The target is a leucine-binding protein domain-containing protein from a Marinimicrobia bacterium, and the sequence used here may be a single domain of it. Its site is a largely hydrophobic surface formed by helices, strands and neighbouring loops.

Target sequence: MTDEEILIGNIQDLSGPIKELGLLIPAGSQMYFDYINEQGGVNGRKIRMITEDHGYNPQKSVTAAKKLIEKDQVFCLYNVIGTSPAEAIRPILEEKGSTVNCSRN

The starting binder has 83 residues: DFKENVELGLELQKEINESPDEEEVKEAEKKAHDEFDKRLDEFEKALDDDDLDDDEKREAALEFGATQGSMILIYIIMQLLND

The two are predicted to dock like this:
Amino acid sequence: MTDEEILIGNIQDLSGPIKELGLLIPAGSQMYFDYINEQGGVNGRKIRMITEDHGYNPQKSVTAAKKLIEKDQVFCLYNVIGTSPAEAIRPILEEKGSTVNCSRN
Amino acid sequence: DFKENVELGLELQKEINESPDEEEVKEAEKKAHDEFDKRLDEFEKALDDDDLDDDEKREAALEFGATQGSMILIYIIMQLLND
Repeated sequence: MTDEEILIGNIQDLSGPIKELGLLIPAGSQMYFDYINEQGGVNGRKIRMITEDHGYNPQKSVTAAKKLIEKDQVFCLYNVIGTSPAEAIRPILEEKGSTVNCSRN
Repeated sequence: DFKENVELGLELQKEINESPDEEEVKEAEKKAHDEFDKRLDEFEKALDDDDLDDDEKREAALEFGATQGSMILIYIIMQLLND
């Protein structure tokens, strides 16, 4: 989190078997954040979201999670749809602690 | 339905900002988690329902995304209040 923005990460199926739905989940979240940002954001900070593709591939999910946490330094990661991609990143989330996981599941 | 999810999130944010009482904040958080669990359950049922057409499944995904947005907002506010 910076003084100007709160950076949120998520990992969805953007290119794989459920991509039609995987694209819409972050679109719905983005519409919500756009409205909040128009109202002044949270404590004057805009919410910015980065969406990475896992293609329903566990290795792509791991790569995306590492990029979001280590390179982008997101404030938190939220819910990953897809059992296999979600299970693949679970050890990373446990190692980094609850401060990088804004989903209860 | 999409506007309703946005308005719910803003209403919860306003309640939390205007009522710093820890008990009221915990109640708002519980309400948000119950709503998220309900929407997640509805979305999972929609994915498995062969009677729903593609437009209905797409609408469910958008609504679930908006509900996740509101849950993330509440999480952010809780973290800021704990600082």

Every effect below is computational: structures and outcomes alike come from prediction, not experiment.

The binder's third helix supplies most of the starting interface, running from the target's E20 and L24, past S29 and Y32, to I6 and F75. Its first helix rests on the target's M31, Y32 and Y35. Each step changes the binder and is compared with the baseline, the best design so far.

The first step makes R58Y and G69R, and predicted binding worsens greatly. No reliable complex emerges. In the baseline, binder R58 forms a salt bridge with target E20, while G69 sits against target S29, Y32 and F33. Tyrosine gives up the charge pair and arginine probably crowds a tight space, so either could be responsible.

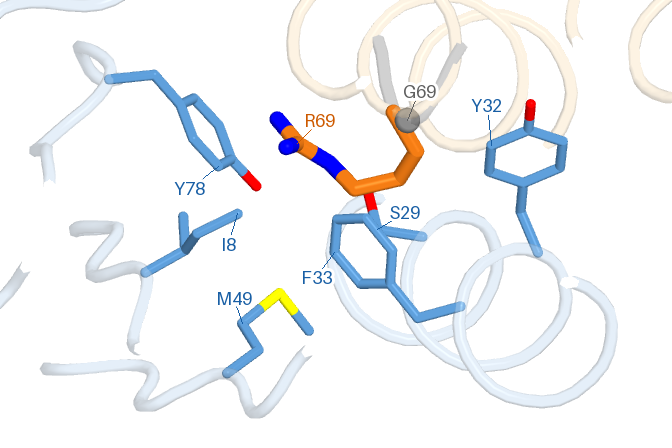
G69R beside target S29, Y32 and F33, with the old side chain gray, the new one orange and target residues blue. Only one of the repeated predictions is pictured each time, with dashes for its possible hydrogen bonds; the text goes by what most predictions agree on, which may be fewer bonds.

Adding L73I to the binder should make binding tighter. Leucine at this third-helix position touches target Y32 and I36; isoleucine keeps both and adds F33, V42 and I47. The two are the same size, so branching nearer the backbone presumably suits this hydrophobic pocket. The binder's L40 and D41 also pick up target R104. This becomes the baseline.

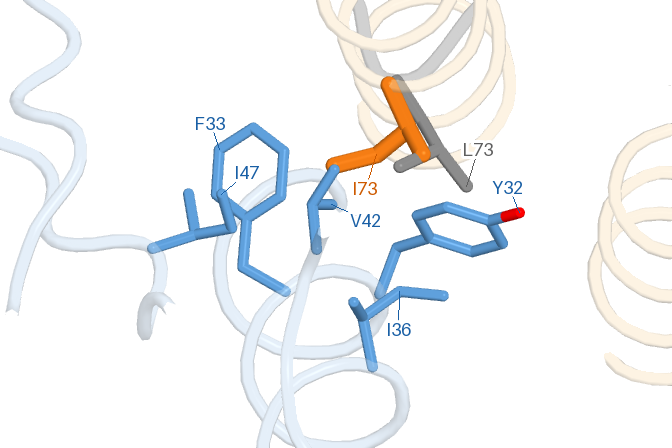
L73I among target Y32, F33, I36, V42 and I47.

The predicted affinity conferred by K57V, A61L and A66E trails that of the baseline. In the third helix, V57 gives up a faint touch on target L21, L61 adds target L21 and I25 to its L24 contact, and E66 presses on target G28. The binder loses its hold on target R104, and larger residues may be pushing the helices apart.

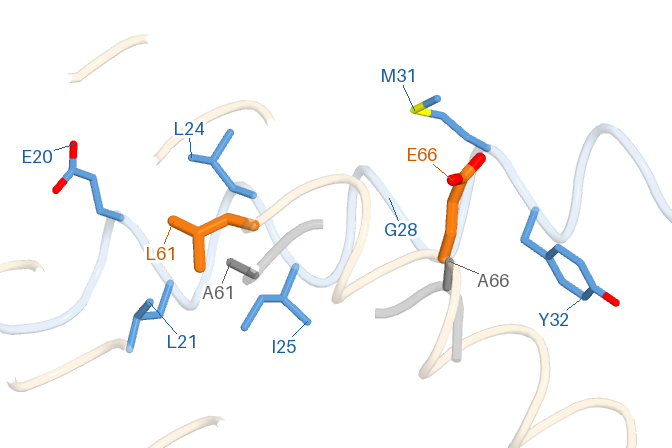
A61L and A66E near target L21, L24, I25 and G28.

The variant with M71E, I72F and Y75T shows a predicted loss of affinity. The binder shifts, and all three positions lose steady contact. Previously M71 lay against target R104, I72 nestled among target I8, F33, Y78 and C102, and Y75 rested on target F75, C76 and C102 while hydrogen bonding to the backbone of S98. Disturbing so much hydrophobic packing plausibly unseats the helix.

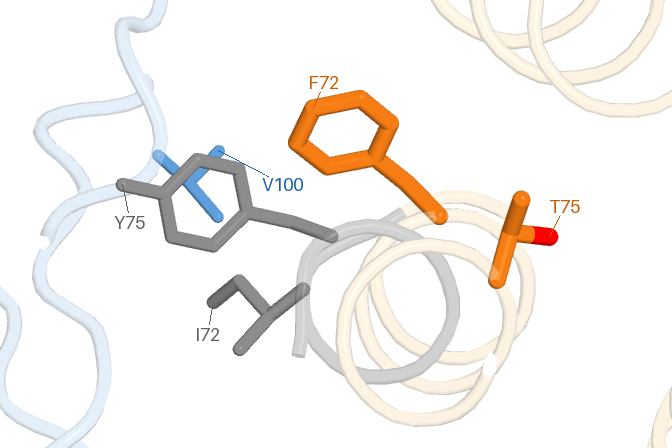
I72F and Y75T near target V100, with the old binder laid onto the new pose.

Relative to the baseline, S19N is predicted to disfavor complex formation. Neither residue at this loop position makes steady contact with the target. The binder's D37, L40 and D41 let go of target R104, but the contacts do not explain why.

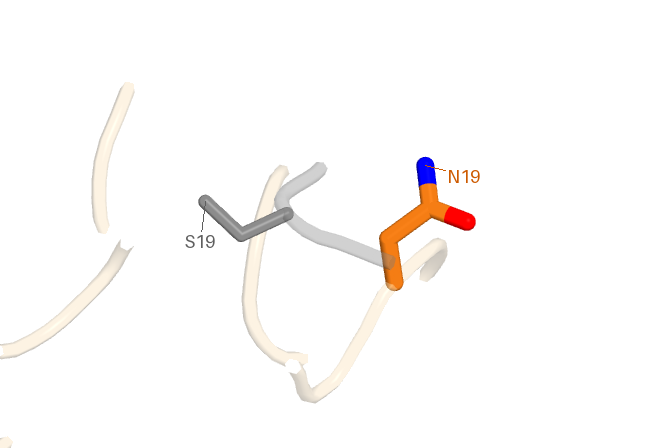
S19N, with no target residue close enough to be drawn.

The modelled affinity of the G65V and Y75F variant comes out far behind the baseline. It has no dependable pose. Binder G65 lies close enough to target S29 for a hydrogen bond between backbones, which probably leaves no room for valine. Phenylalanine also removes the hydroxyl that binder Y75 can offer the target backbone, and the two effects cannot be separated.

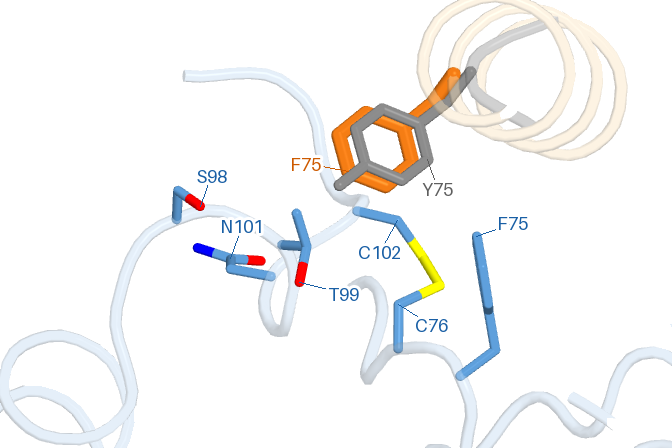
Y75F beside target F75, C76, S98 and C102.

With Q13L and I72F, predicted binding worsens. Leucine cannot make the hydrogen bond from the binder's first-helix Q13 to target Y32. This time F72 keeps isoleucine's partners and adds target C76, though its neighbour I73 loses target I36. The missing bond, the bulkier ring or both may be the cost.

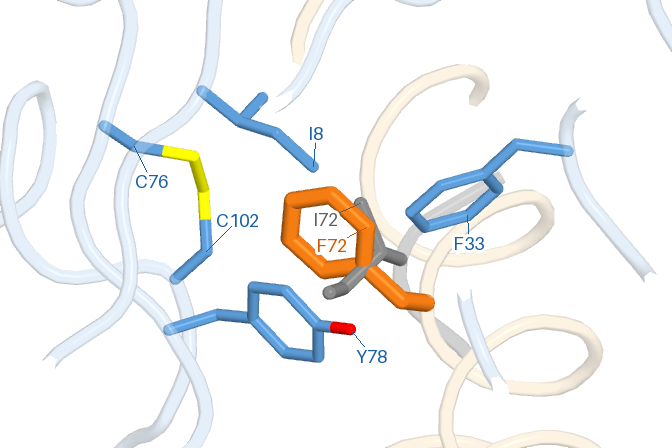
I72F among target I8, F33, C76, Y78 and C102.

Adding L10W should make binding weaker. In the first helix, leucine lies against target Y35, whereas tryptophan meets Q39 instead. Further away, binder Y75 loses target F75 and binder I76 loses target V42, suggesting that the large ring disturbs how the binder sits.

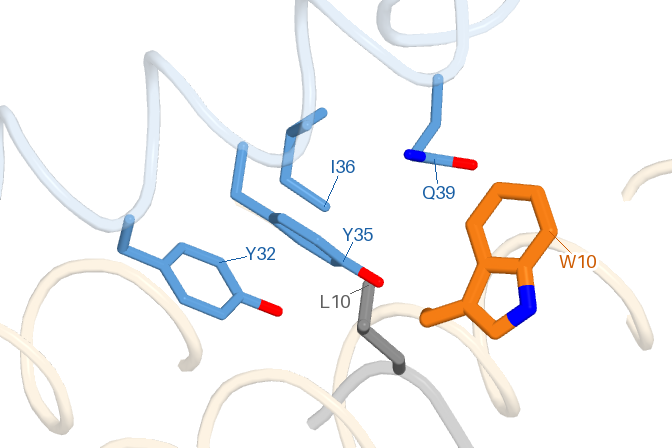
L10W near target Y32, Y35, I36 and Q39.

The expected affinity conferred by L40F, Q68N and I76V falls short of the baseline's. In the second helix, F40 drops leucine's contact with target R104. In the third, N68 still reaches target Y78, while V76 keeps target I6 and F75 but loses V42. Valine may underfill that pocket, although no change is tested alone.

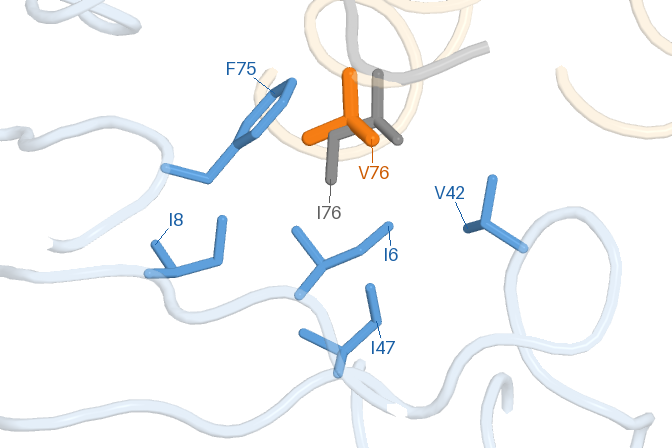
I76V near target I6, V42 and F75.

Combining G9Y, N17M and K57I gives a predicted gain in affinity. The new contacts are faint: Y9 grazes target Y32, M17 brushes target N43, and I57 skims target L21 as lysine did. Binder I76 gains target I8, while both salt bridges to target R104 disappear. Contacts explain little here, though replacing a glycine may steady the first helix. All three changes enter the baseline.

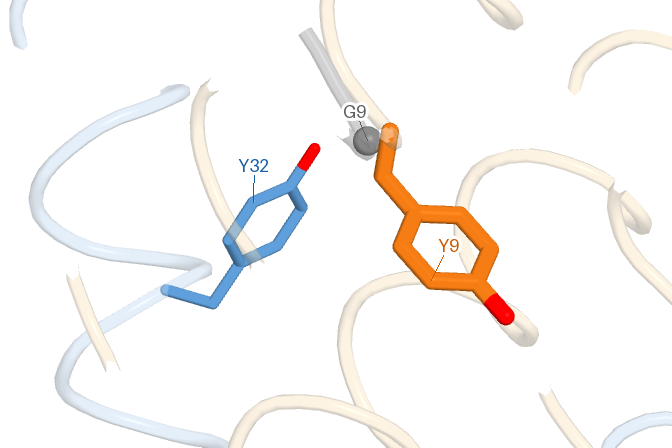
G9Y beside target Y32.

Relative to this baseline, F36I with L40Y is predicted to favor complex formation. Binder position 36, in the second helix, has no steady target contact before or after. L40 has by now drifted from target R104, but Y40 packs against it, as aromatic rings often do with arginine. Binder D37 regains its salt bridge to that arginine, and Y9 and L10 settle on target Y32. Both changes are carried forward.

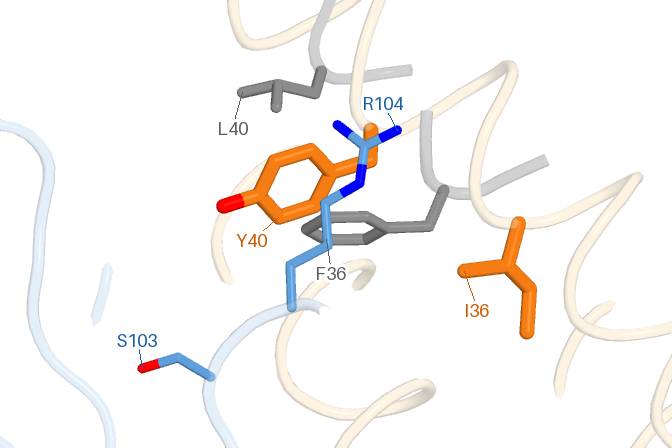
L40Y and F36I near target S103 and R104.

The computed affinity of the I36F, D49K and G69A variant falls far behind the baseline. Binder positions 36 and 49 stay clear of the target. A69 now presses on target S29, Y32 and F33, which glycine only grazed, and binder G65 loses its backbone-to-backbone bond with S29. Even a methyl group may wedge the helices apart, though the other changes could contribute.

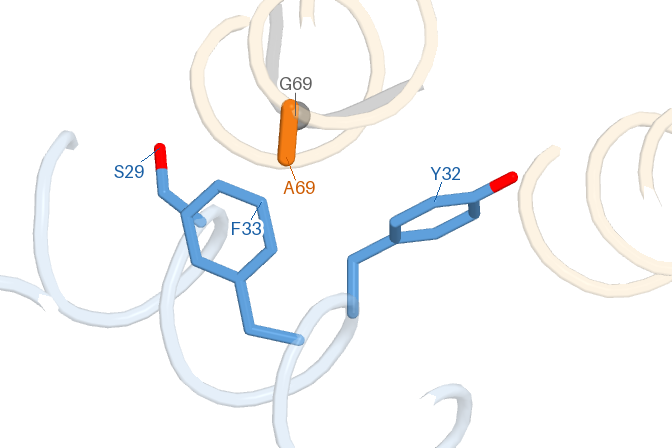
G69A against target S29, Y32 and F33.

With S70A and Q79F, predicted binding roughly holds. A70 touches target Y32 as serine did, and F79 adds target M1 to glutamine's contact with F75. Binder Y75 meanwhile loses target C76 and a hydrogen bond to the backbone of T99, so gains and losses may cancel. The baseline stays as it is.

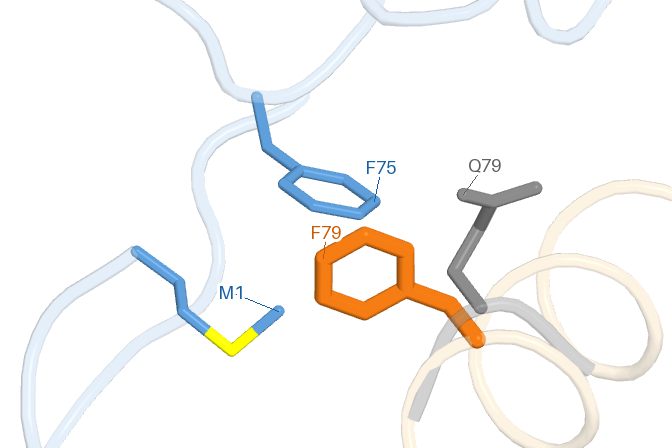
Q79F beside target M1 and F75.

Adding A66Q should make binding much weaker. Alanine sits lightly against target G28, S29 and Y32, whereas glutamine bears on G28. Binder L10 and Q13 lose target Y32, and L62 loses target L24. The likely reading is that this gap cannot take a long side chain without moving its neighbours.

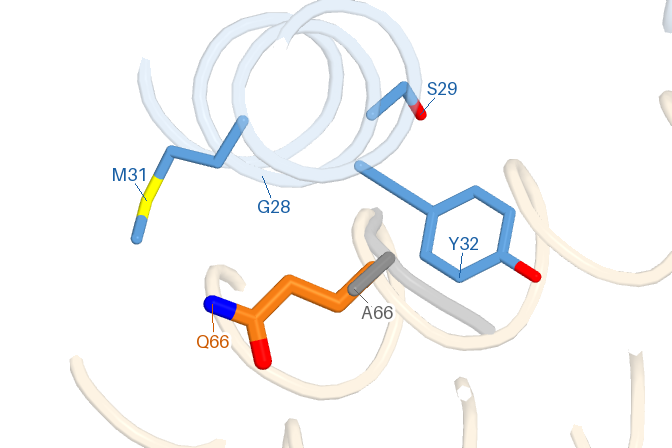
A66Q near target G28, S29, M31 and Y32.

The predicted affinity conferred by Y40W, L47I and G69D trails the baseline's by a wide margin. No convincing complex forms. The changes replace the tyrosine on target R104, alter a leucine that skims target L21 and I25, and put a charge beside target Y32 and F33. Position 69 is the main suspect, since all three variants replacing its glycine fare badly, but it is never changed alone.

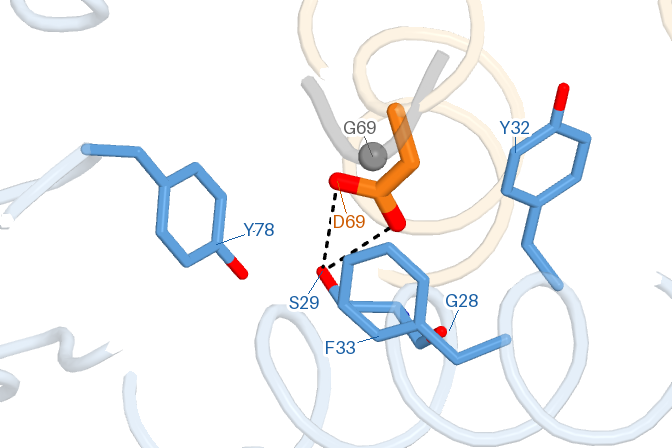
G69D near target S29, Y32, F33 and Y78.

The variant carrying F2L, A66K and I76A shows a predicted loss of affinity. In the first helix, L2 adds target Y32 and Y35 to its M31 contact. K66 lies across target G28, M31 and Y32, and the contacts lost with A66Q go again. A76 keeps only target V42, giving up I6 and F75. Crowding at one position and a cavity at another could both contribute.

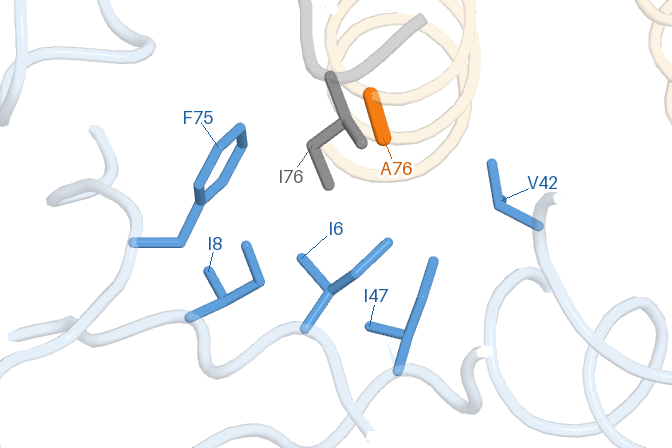
I76A near target I6, V42 and F75.

Relative to the baseline, I36F alone is predicted to disfavor complex formation. Neither residue steadily touches the target, yet binder Y9 and L10 lose target Y32, and M71 loses target R104, while contacts with target L21 and I25 return. This reversal supports a role for isoleucine in the earlier gain, perhaps through how the binder's helices pack together.

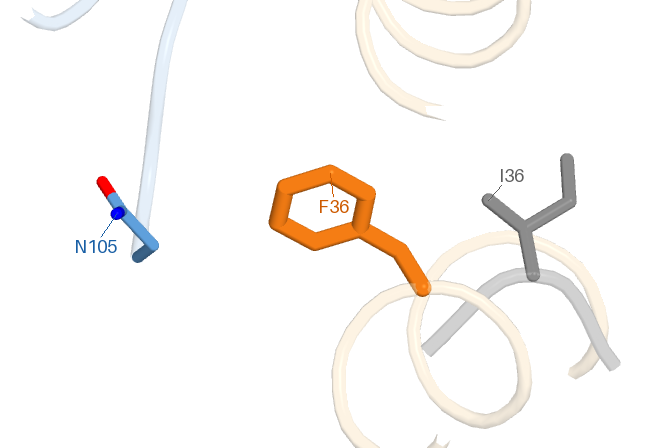
I36F near target N105.

The modelled affinity of the Q13M and I36F variant comes out behind the baseline. Methionine trades glutamine's hydrogen bond to target Y32 for contact with target I36, and binder F36 just brushes target N105. Since I36F is unfavorable by itself, all that can be said is that Q13M does not rescue it.

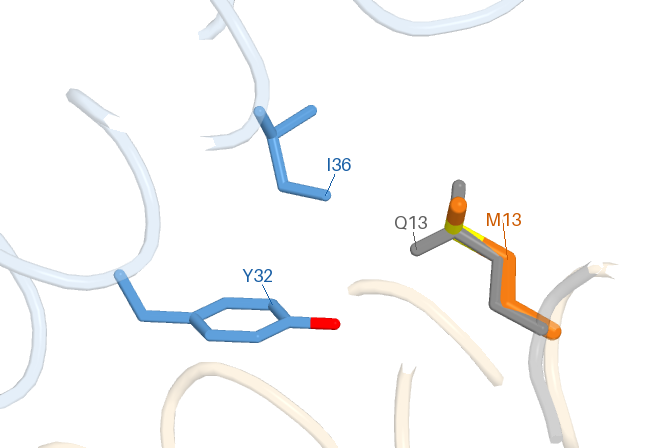
Q13M beside target Y32 and I36.

The best design overall carries G9Y, N17M, F36I, L40Y, K57I and L73I. It is predicted to bind far better than the start, with a confidently modelled interface.

Final sequence: DFKENVELYLELQKEIMESPDEEEVKEAEKKAHDEIDKRYDEFEKALDDDDLDDDEIREAALEFGATQGSMIIIYIIMQLLND

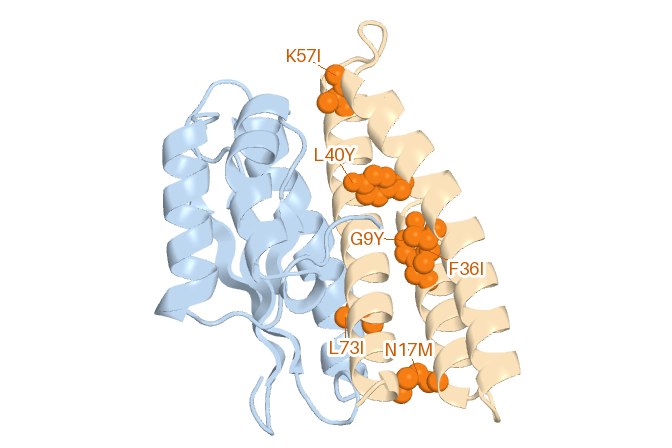
The whole final complex, with the target pale blue, the binder pale orange and side chains that differ from the start as orange spheres.

Against this target, the predictions favor a helix that lies very close to the target's G28, S29 and Y32, with glycine at binder positions 65 and 69 and alanine at 66. Further along, they favor isoleucines at 72, 73 and 76 to fill the hydrophobic surface around target I6, I8, F33 and V42, and tyrosine at 75 for both packing and backbone hydrogen bonds. Around this core, the preferred design holds target Y32 with Y9, L10 and Q13, target R104 with Y40 and nearby aspartates, and target E20 with R58.

The predictions argue against long side chains at binder position 66, tryptophan at 10, phenylalanine at 36 and asparagine at 19. Less certainly, because the changes come in groups, they also discourage replacing either glycine, enlarging 72 or shrinking 76. Close fit appears to matter more here than added contact.